A histidine on a loop of subunit B of the Vibrio Na(+)-translocating NADH-quinone reductase has plenty of company: the nanobody modelled against it reaches it from CDR2, CDR3 and the framework. Every structure and binding effect described here is a computational prediction rather than a measurement.

The target sequence: MELQIESLEGGIYLAYSVDGEDRMLLRDRKHDPLKFQSLCQAKEHFKDENYHSACLVHLSAYDEMCGENIAAGIPLKTELQWF

The starting nanobody: EVQLVESGGGLVQAGGSLRLFCAASGFTVSDYAMAWLRQAPGKRREWVADILDDGTTGYADSVKDRFTISRDNAKNTVSLQMNSLKPEDTAIYFCARGYVSPNTGVIIQELSADYWGQGTQVTVSS

Predicted complex (target, then binder):
């Protein structure tokens, strides 16, 4: 199972569990999405969990680079050496 | 041996209601976070609703106020009451087991096929 950290505008990060084609937004016990203010905060939160890999995803970079709405845009992915 | 079996799916007109059931064996549903997920044609499976071990419930924004998850501990079942159904609710609905991580308080969905049902089809016609 892979951990995916999605960078949003405004310095906010979301977390997902990914297995093949399945992608699930991670939530706390109140069912609120987990939100982090930094990659360091996210790393500390997940350091003891059973993920085998992590990556950073940044979707909005494609919209800014092209100046167009890209229907099939490919996110920028960066491997994180957390595990 | 863990087993989850969904039932109650079918064809319904928009605005109608259905109730789905998930029968569990090999474990006690109240010890876990139990979830409903759905997969529409050509889309990824998406989370619909959870009921946690402490009875706390949560819903995806798209189904909030229309769907209600509940648990019957005596029958070891979880159910999903679906009201005001829309064509976009058309999907295969899956019952799945998860838990709340003791380390982080995060709701974890078990992704092994052993902890998923086979699914029940819900079709909402306009």
């Amino acid at each position: 199972m892979e951990l995916q950290i999605e960078s949003l505008e405004g310095g906010i990060y979301l977390a997902y569990s990914v297995d093949g084609e399945d992608r699930m937004l991670l939530r706390d016990r109140k069912h609120d999405p987990l939100k982090f203010q930094s990659l360091c905060q996210a790393k500390e939160h997940f350091k003891d969990e059973n993920y085998h890999s992590a990556c950073l995803v940044h979707l909005s970079a494609y919209d800014e680079m092209c100046g167009e709405n890209i229907a099939a845009g490919i996110p920028l992915k960066t491997e994180l050496q957390w595990f | 041996e863990v087993q989850l079996v969904e039932s109650g799916g079918g064809l319904v007109q928009a605005g109608g209601s259905l109730r789905l059931f998930c029968a569990a064996s090999g474990f006690t549903v109240s010890d876990y976070a139990m979830a409903w997920l759905r997969q529409a044609p050509g889309k990824r499976r998406e989370w619909v609703a959870d009921i946690l071990d402490d009875g706390t419930t949560g819903y995806a924004d798209s189904v909030k106020d229309r769907f209600t998850i509940s648990r019957d501990n005596a029958k070891n079942t979880v159910s999903l009451q679906m009201n005001s159904l829309k064509p976009e609710d058309t999907a295969i609905y899956f019952c799945a087991r998860g838990y709340v991580s003791p380390n982080t308080g995060v709701i974890i969905q078990e992704l092994s096929a052993d902890y998923w049902g086979q699914g029940t089809q819900v079709t909402v016609s306009s």

Numbering runs sequentially along each chain, without an antibody scheme. The histidine is the target's His31, and it shares its loop with Arg27, Asp28 and Arg29. The binder's CDR3 runs along this loop and also reaches the target's His45, in a helix, and Glu49. Each round makes substitutions in the current lead, the best design so far.

## Round 1: Ile107

We begin with threonine in place of Ile107. This CDR3 isoleucine rests against the target's Asp28 and His31, while its backbone hydrogen-bonds to that of Arg27.

Predicted binding is weaker, and the substitution is dropped. The variant has no reliable pose, but threonine's shorter, more polar side chain may cover the loop less well.

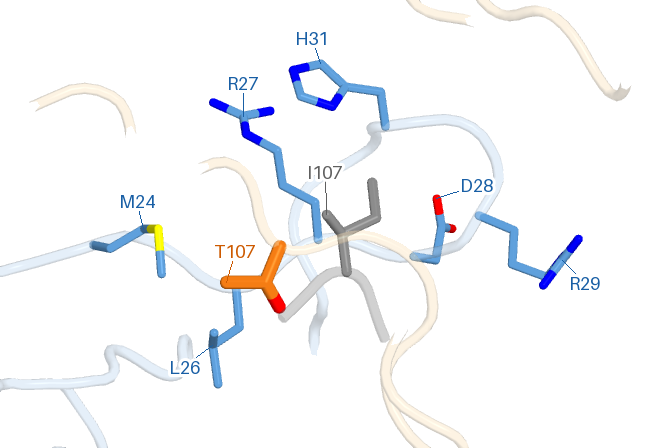
Threonine (orange) in place of Ile107 (gray), with target residues including Arg27, Asp28 and His31 in blue. Only one of the repeated predictions is pictured each time, with dashes for its possible hydrogen bonds; the description keeps to bonds found in a majority of the models.

## Round 2: Thr56 and Ile107

Threonine in place of Ile107 now comes with histidine in place of Thr56, a CDR2 residue that only grazes the target's Arg29 and His31.

The pair comes out behind the current lead in the prediction. Its contacts are uncertain, but the histidine evidently does not rescue the change at 107.

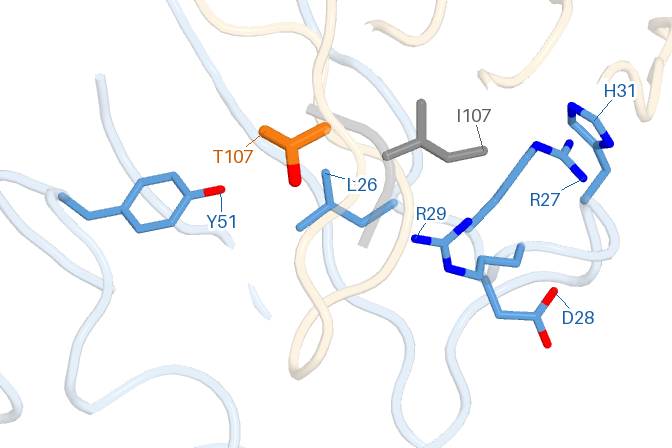
Threonine in place of Ile107, near the target's Arg27, Asp28, Arg29 and His31.

## Round 3: Asp54 and Gly105

This variant has glutamate in place of Asp54 and leucine in place of Gly105. Both original residues engage the target's Arg29, the CDR2 aspartate by a salt bridge and the CDR3 glycine by a hydrogen bond between backbones.

The modelled interaction gets weaker, so neither is kept. With no dependable structure, one guess is that leucine crowds the close approach of the backbones, though the longer glutamate could also contribute.

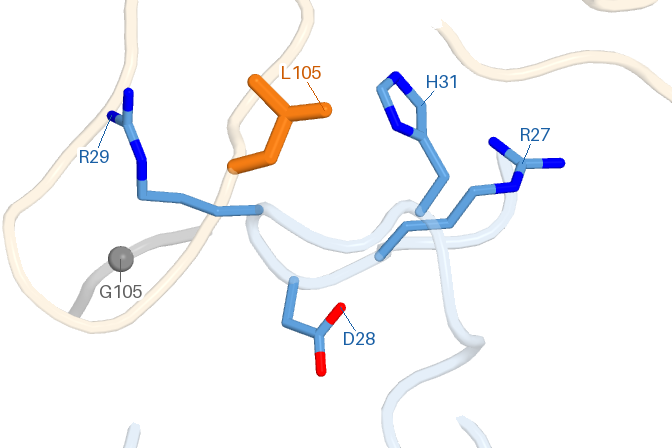
Leucine in place of Gly105, overlaid on the earlier design's pose beside the target's Asp28 and Arg29.

## Round 4: Leu52 and Asp54

CDR2 receives asparagine in place of Leu52 and threonine in place of Asp54. The leucine lies against the target's Arg29 and His31, and the aspartate pairs with Arg29.

Together they are predicted to destabilize the complex, and the current lead stays. The new arrangement is unclear. Less nonpolar surface, the missing negative charge or both could be responsible.

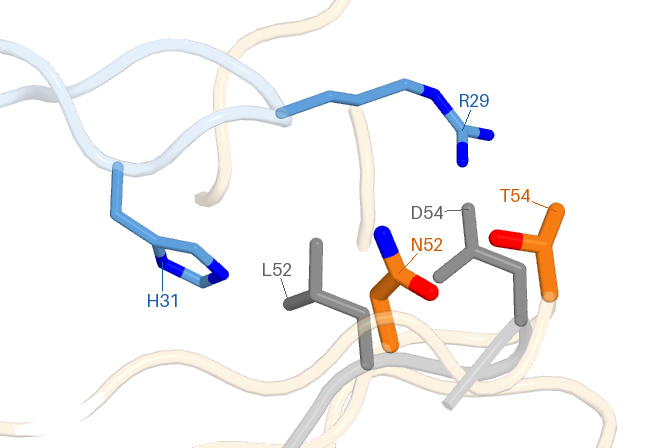
Asparagine in place of Leu52 and threonine in place of Asp54, with the target's Arg29 and His31.

## Round 5: Val100

Aspartate in place of Val100 puts an acid where a CDR3 valine leans on the target's Arg29.

This variant comes out behind in the prediction, without a convincing pose. An acid near arginine can look attractive, but a salt bridge needs suitable geometry, and valine's nonpolar contact may be worth more here.

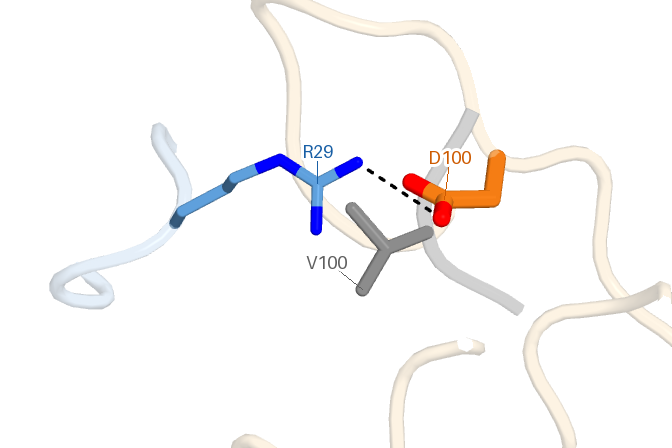
Aspartate in place of Val100, beside the target's Arg29.

## Round 6: Gly58 and Val106

Next come serine in place of Gly58 and tyrosine in place of Val106. The CDR2 glycine skims the target's His31, while the CDR3 valine nestles among Leu26, Leu34 and His45.

Predicted binding is weaker, and both are set aside. Tyrosine may be too large for the valine's niche, but the pose is uncertain and the serine's effect cannot be separated out.

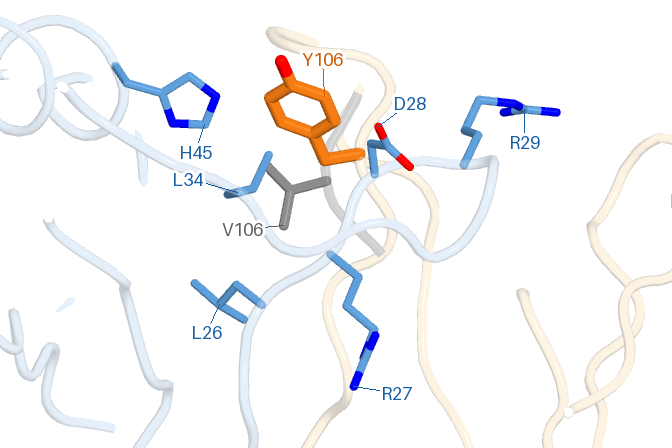
Tyrosine in place of Val106, with the target's Leu26, Leu34 and His45.

## Round 7: Thr56

Leucine in place of Thr56 adds nonpolar surface at a position in faint contact with the target's Arg29 and His31.

The prediction is about level, so the current lead is retained. Leucine stays just as peripheral, which probably explains why its chemistry matters so little.

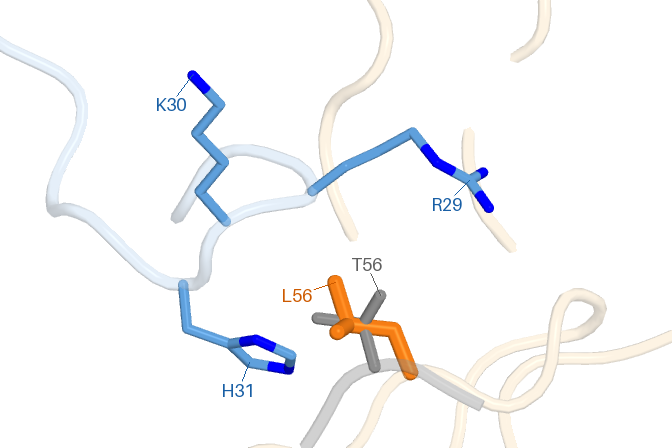
Leucine in place of Thr56, near the target's Arg29, Lys30 and His31.

## Round 8: Val100

Glycine in place of Val100 removes the side chain that rests on the target's Arg29.

The modelled interaction gets weaker, and valine stays. No trustworthy pose emerges, but glycine and aspartate both give up valine's branched, nonpolar surface, suggesting that this is what the position needs.

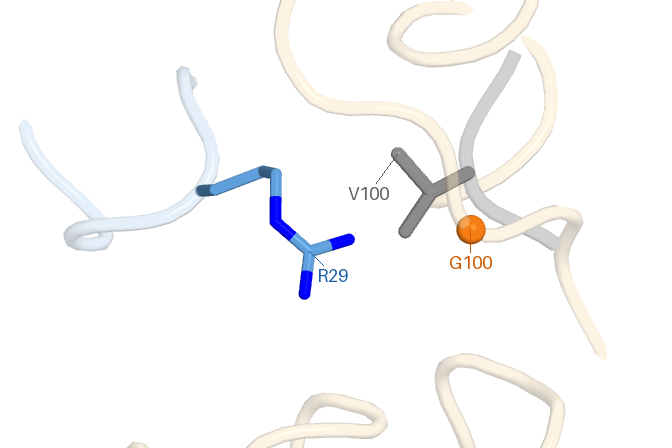
Glycine in place of Val100, next to the target's Arg29.

## Round 9: Thr57

Here CDR2 carries histidine in place of Thr57, which just brushes the target's His31.

Predicted binding is essentially unchanged, and the substitution is not adopted. The new ring also makes only glancing contact, so it seems to have little to gain or disturb.

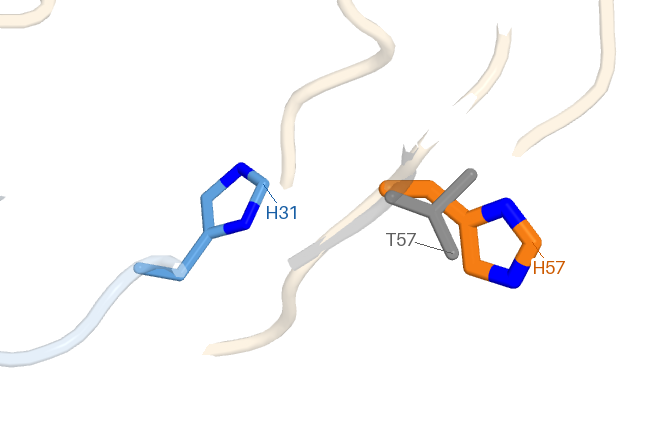
Histidine in place of Thr57, near the target's His31.

## Round 10: Thr57 and Val106

This round combines isoleucine in place of Thr57 with threonine in place of Val106. Thr57 sits at the fringe of the target's His31, and Val106 touches Leu26, Leu34 and His45.

The variant comes out far ahead in the prediction and becomes the current lead, carrying both substitutions forward. Ile57 still hardly reaches His31. Thr106 keeps the contacts with the target's leucines and now hydrogen-bonds to His45.

Threonine has nearly the shape of valine, with a hydroxyl replacing a methyl group. That suits a niche with leucines on one side and a polar ring on the other. It is the likelier source of the gain, although neither substitution is tested alone.

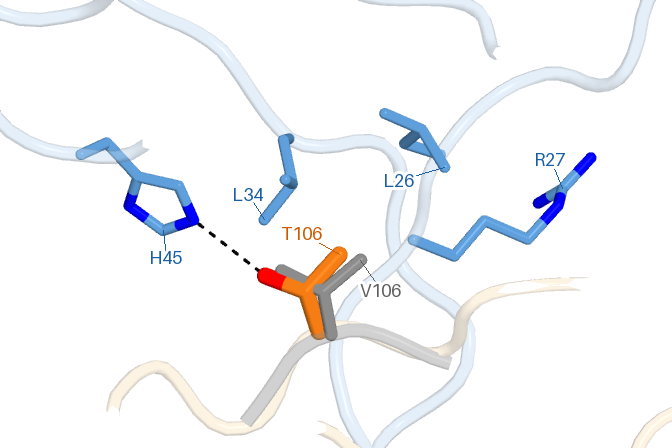
Threonine in place of Val106, among the target's Leu26, Leu34 and His45.

## Round 11: Asp50

In the current lead, Asp50 of CDR2 hydrogen-bonds to the target's His31. The substitution is leucine in place of Asp50.

Predicted binding is much weaker, so aspartate remains. The variant cannot be placed with confidence, but leucine's side chain cannot form that hydrogen bond, a plausible reason for the loss.

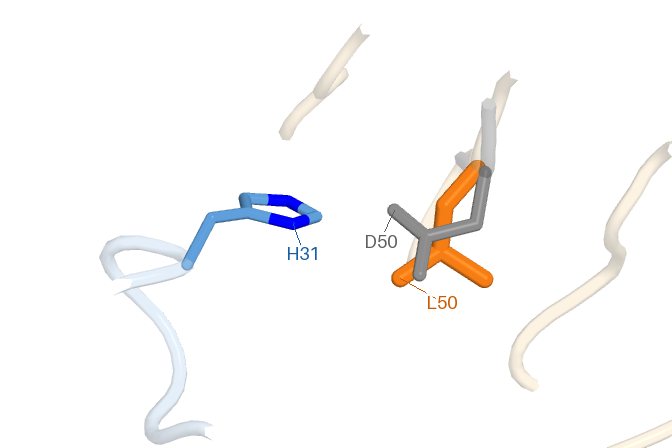
Leucine in place of Asp50, beside the target's His31.

## Round 12: Asp50 and Gln109

Leucine in place of Asp50, the partner of the target's His31, is joined by alanine in place of Gln109, a CDR3 residue lying against the target's Met24.

The pair falls far behind in the prediction, with no reliable pose. Since the leucine alone does similar damage, this says little about the alanine.

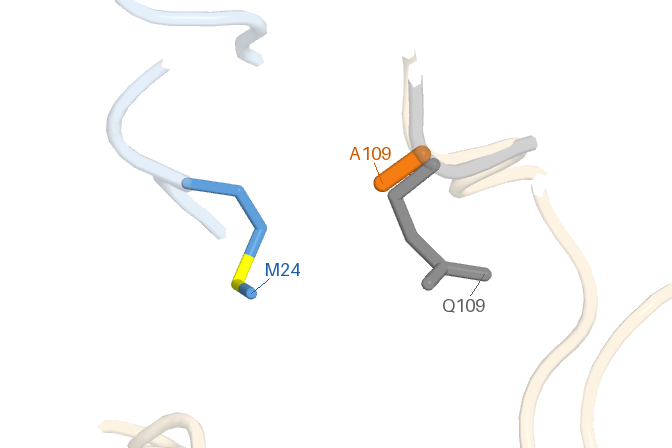
Alanine in place of Gln109, with the target's Met24.

## Round 13: Gly58 and Thr104

The substitutions are aspartate in place of Gly58, at the edge of the target's His31, and valine in place of Thr104. That CDR3 threonine touches the target's His45 and hydrogen-bonds to Glu49.

They are predicted to destabilize the complex greatly and are discarded. The resulting contacts are unknown. Valine lacks a hydroxyl to offer Glu49, while aspartate adds bulk and charge where there was no side chain, and either could matter.

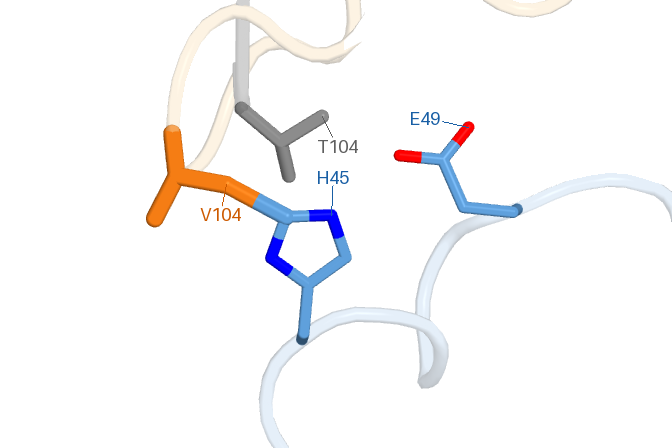
Valine in place of Thr104, near the target's His45 and Glu49.

## Round 14: Asp50 and Ile107

Aromatic rings arrive with phenylalanine in place of Asp50 and tyrosine in place of Ile107. The aspartate hydrogen-bonds to the target's His31. The isoleucine pairs its backbone with Arg27 and, in the current lead, covers Asp28, Arg29 and His31.

The modelled interaction gets far weaker, and neither is kept. No firm pose shows why, but the rings might crowd His31, and phenylalanine cannot replace aspartate's hydrogen bond.

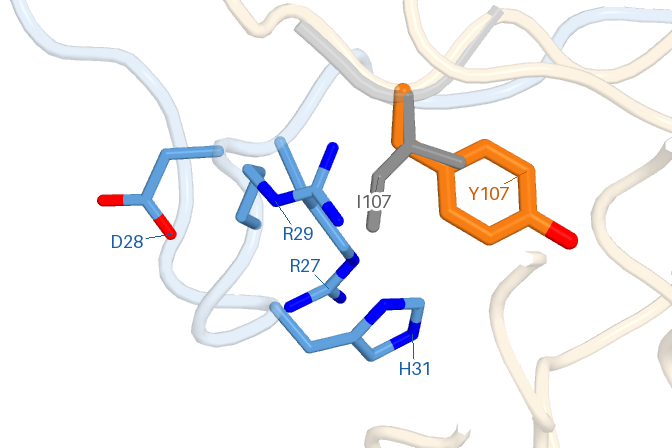
Tyrosine in place of Ile107, with the target's Arg27, Asp28, Arg29 and His31.

## Round 15: Ile107

Glutamate in place of Ile107 brings a negative charge to the position spanning the target's Asp28, Arg29 and His31.

It comes out far behind the current lead in the prediction. The geometry is uncertain, but lost nonpolar contact is a likely cost, perhaps compounded by repulsion from Asp28.

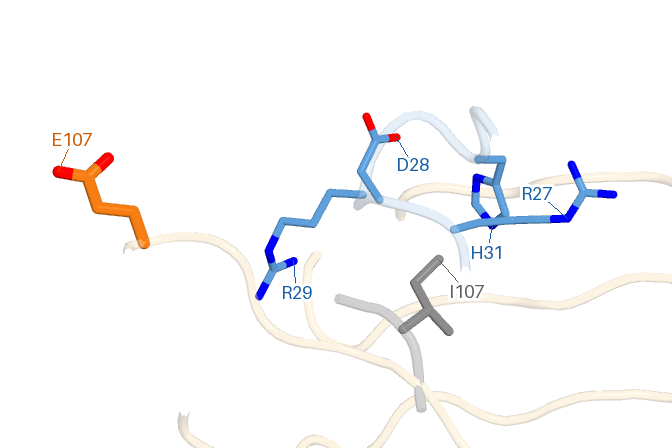
Glutamate in place of Ile107, overlaid on the earlier design's pose near the target's Asp28, Arg29 and His31.

## Round 16: Gly58 and Ile107

Arginine in place of Ile107 offers the same target loop a positive charge. It comes with leucine in place of Gly58, which scarcely meets the target's His31.

Predicted binding is far weaker, leaving the current lead in place and no credible pose to inspect. Arginine may fit isoleucine's spot poorly, though leucine at 58 could share the blame.

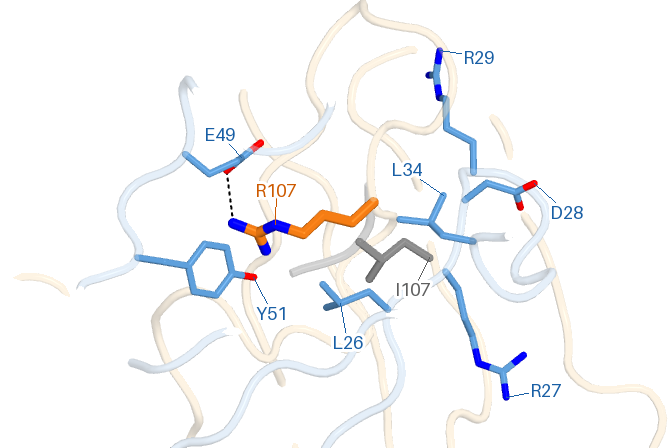
Arginine in place of Ile107, with target residues including Arg27, Asp28, Arg29 and Glu49.

## Round 17: Ile107

Tyrosine in place of Ile107 now appears alone, replacing the side chain that lies across the target's Asp28, Arg29 and His31.

The substitution is predicted to destabilize the complex severely, so isoleucine stays. Tyrosine preserves the backbone hydrogen bond to Arg27 and the contact with His31, but no longer rests on Asp28 or Arg29. Along with the threonine and glutamate results, this suggests that the loop favors isoleucine's particular nonpolar shape.

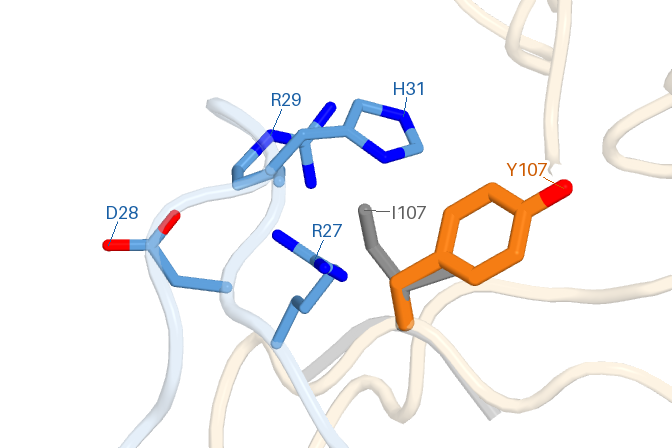
Tyrosine in place of Ile107, alongside the target's Arg27, Asp28, Arg29 and His31.

## Round 18: Gln109

Isoleucine in place of Gln109 puts a branched hydrocarbon where a polar CDR3 side chain meets the target's Met24.

The modelled interaction gets stronger, and this variant becomes the current lead. Ile109 gives up Met24 and only grazes the target's Met1, while the binder's Thr104 loses its hydrogen bond to Glu49. These contacts do not explain the improvement.

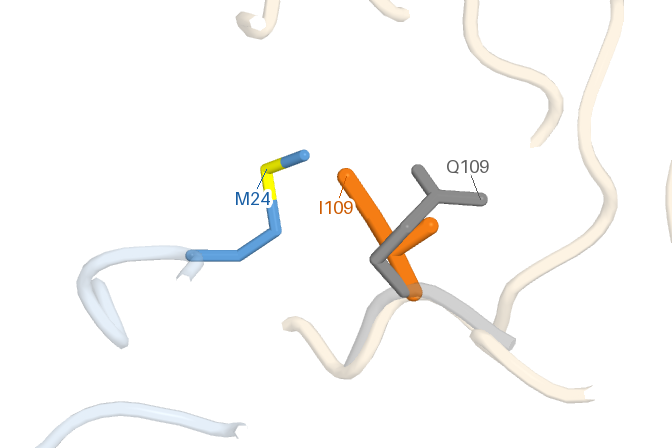
Isoleucine in place of Gln109, with the target's Met24.

## The resulting design

The best design overall has isoleucine in place of Thr57, threonine in place of Val106 and isoleucine in place of Gln109. Its predicted binding is far stronger than that of the starting nanobody, and its interface is modelled with moderate confidence.

Its sequence: EVQLVESGGGLVQAGGSLRLFCAASGFTVSDYAMAWLRQAPGKRREWVADILDDGTIGYADSVKDRFTISRDNAKNTVSLQMNSLKPEDTAIYFCARGYVSPNTGTIIIELSADYWGQGTQVTVSS

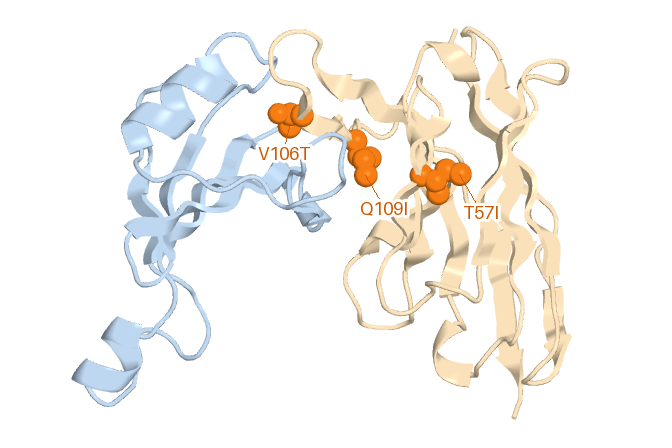
The whole final complex, with the target in pale blue, the binder in pale orange and the substituted side chains of Ile57, Thr106 and Ile109 as orange spheres.

## What this target wants

The predictions favor a CDR3 that pairs its backbone with the target loop, Gly105 with Arg29 and Ile107 with Arg27. Branched nonpolar side chains cover that loop: the binder's Ile107 and Leu52 meet Arg29 and His31, and Val100 meets Arg29.

They also favor small polar partners for the target's histidines, with the binder's Asp50 at His31 and Thr106 at His45, where it also fits against Leu26 and Leu34. Farther out, the binder's Ser101 hydrogen-bonds to Glu49, Arg45 forms a salt bridge with Asp22, and Leu111 lies across the target's strands, though none of these is varied.

Binder positions 56 and 57 appear tolerant, and 109 does better with isoleucine than glutamine for reasons that remain unclear. Positions 52, 54, 58, 104 and 105 change only in pairs that fall behind, so their individual preferences are unresolved. The clearest things to avoid, according to the predictions, are a nonpolar replacement for Asp50, the loss of nonpolar bulk at 100, and a polar, charged or aromatic side chain at 107.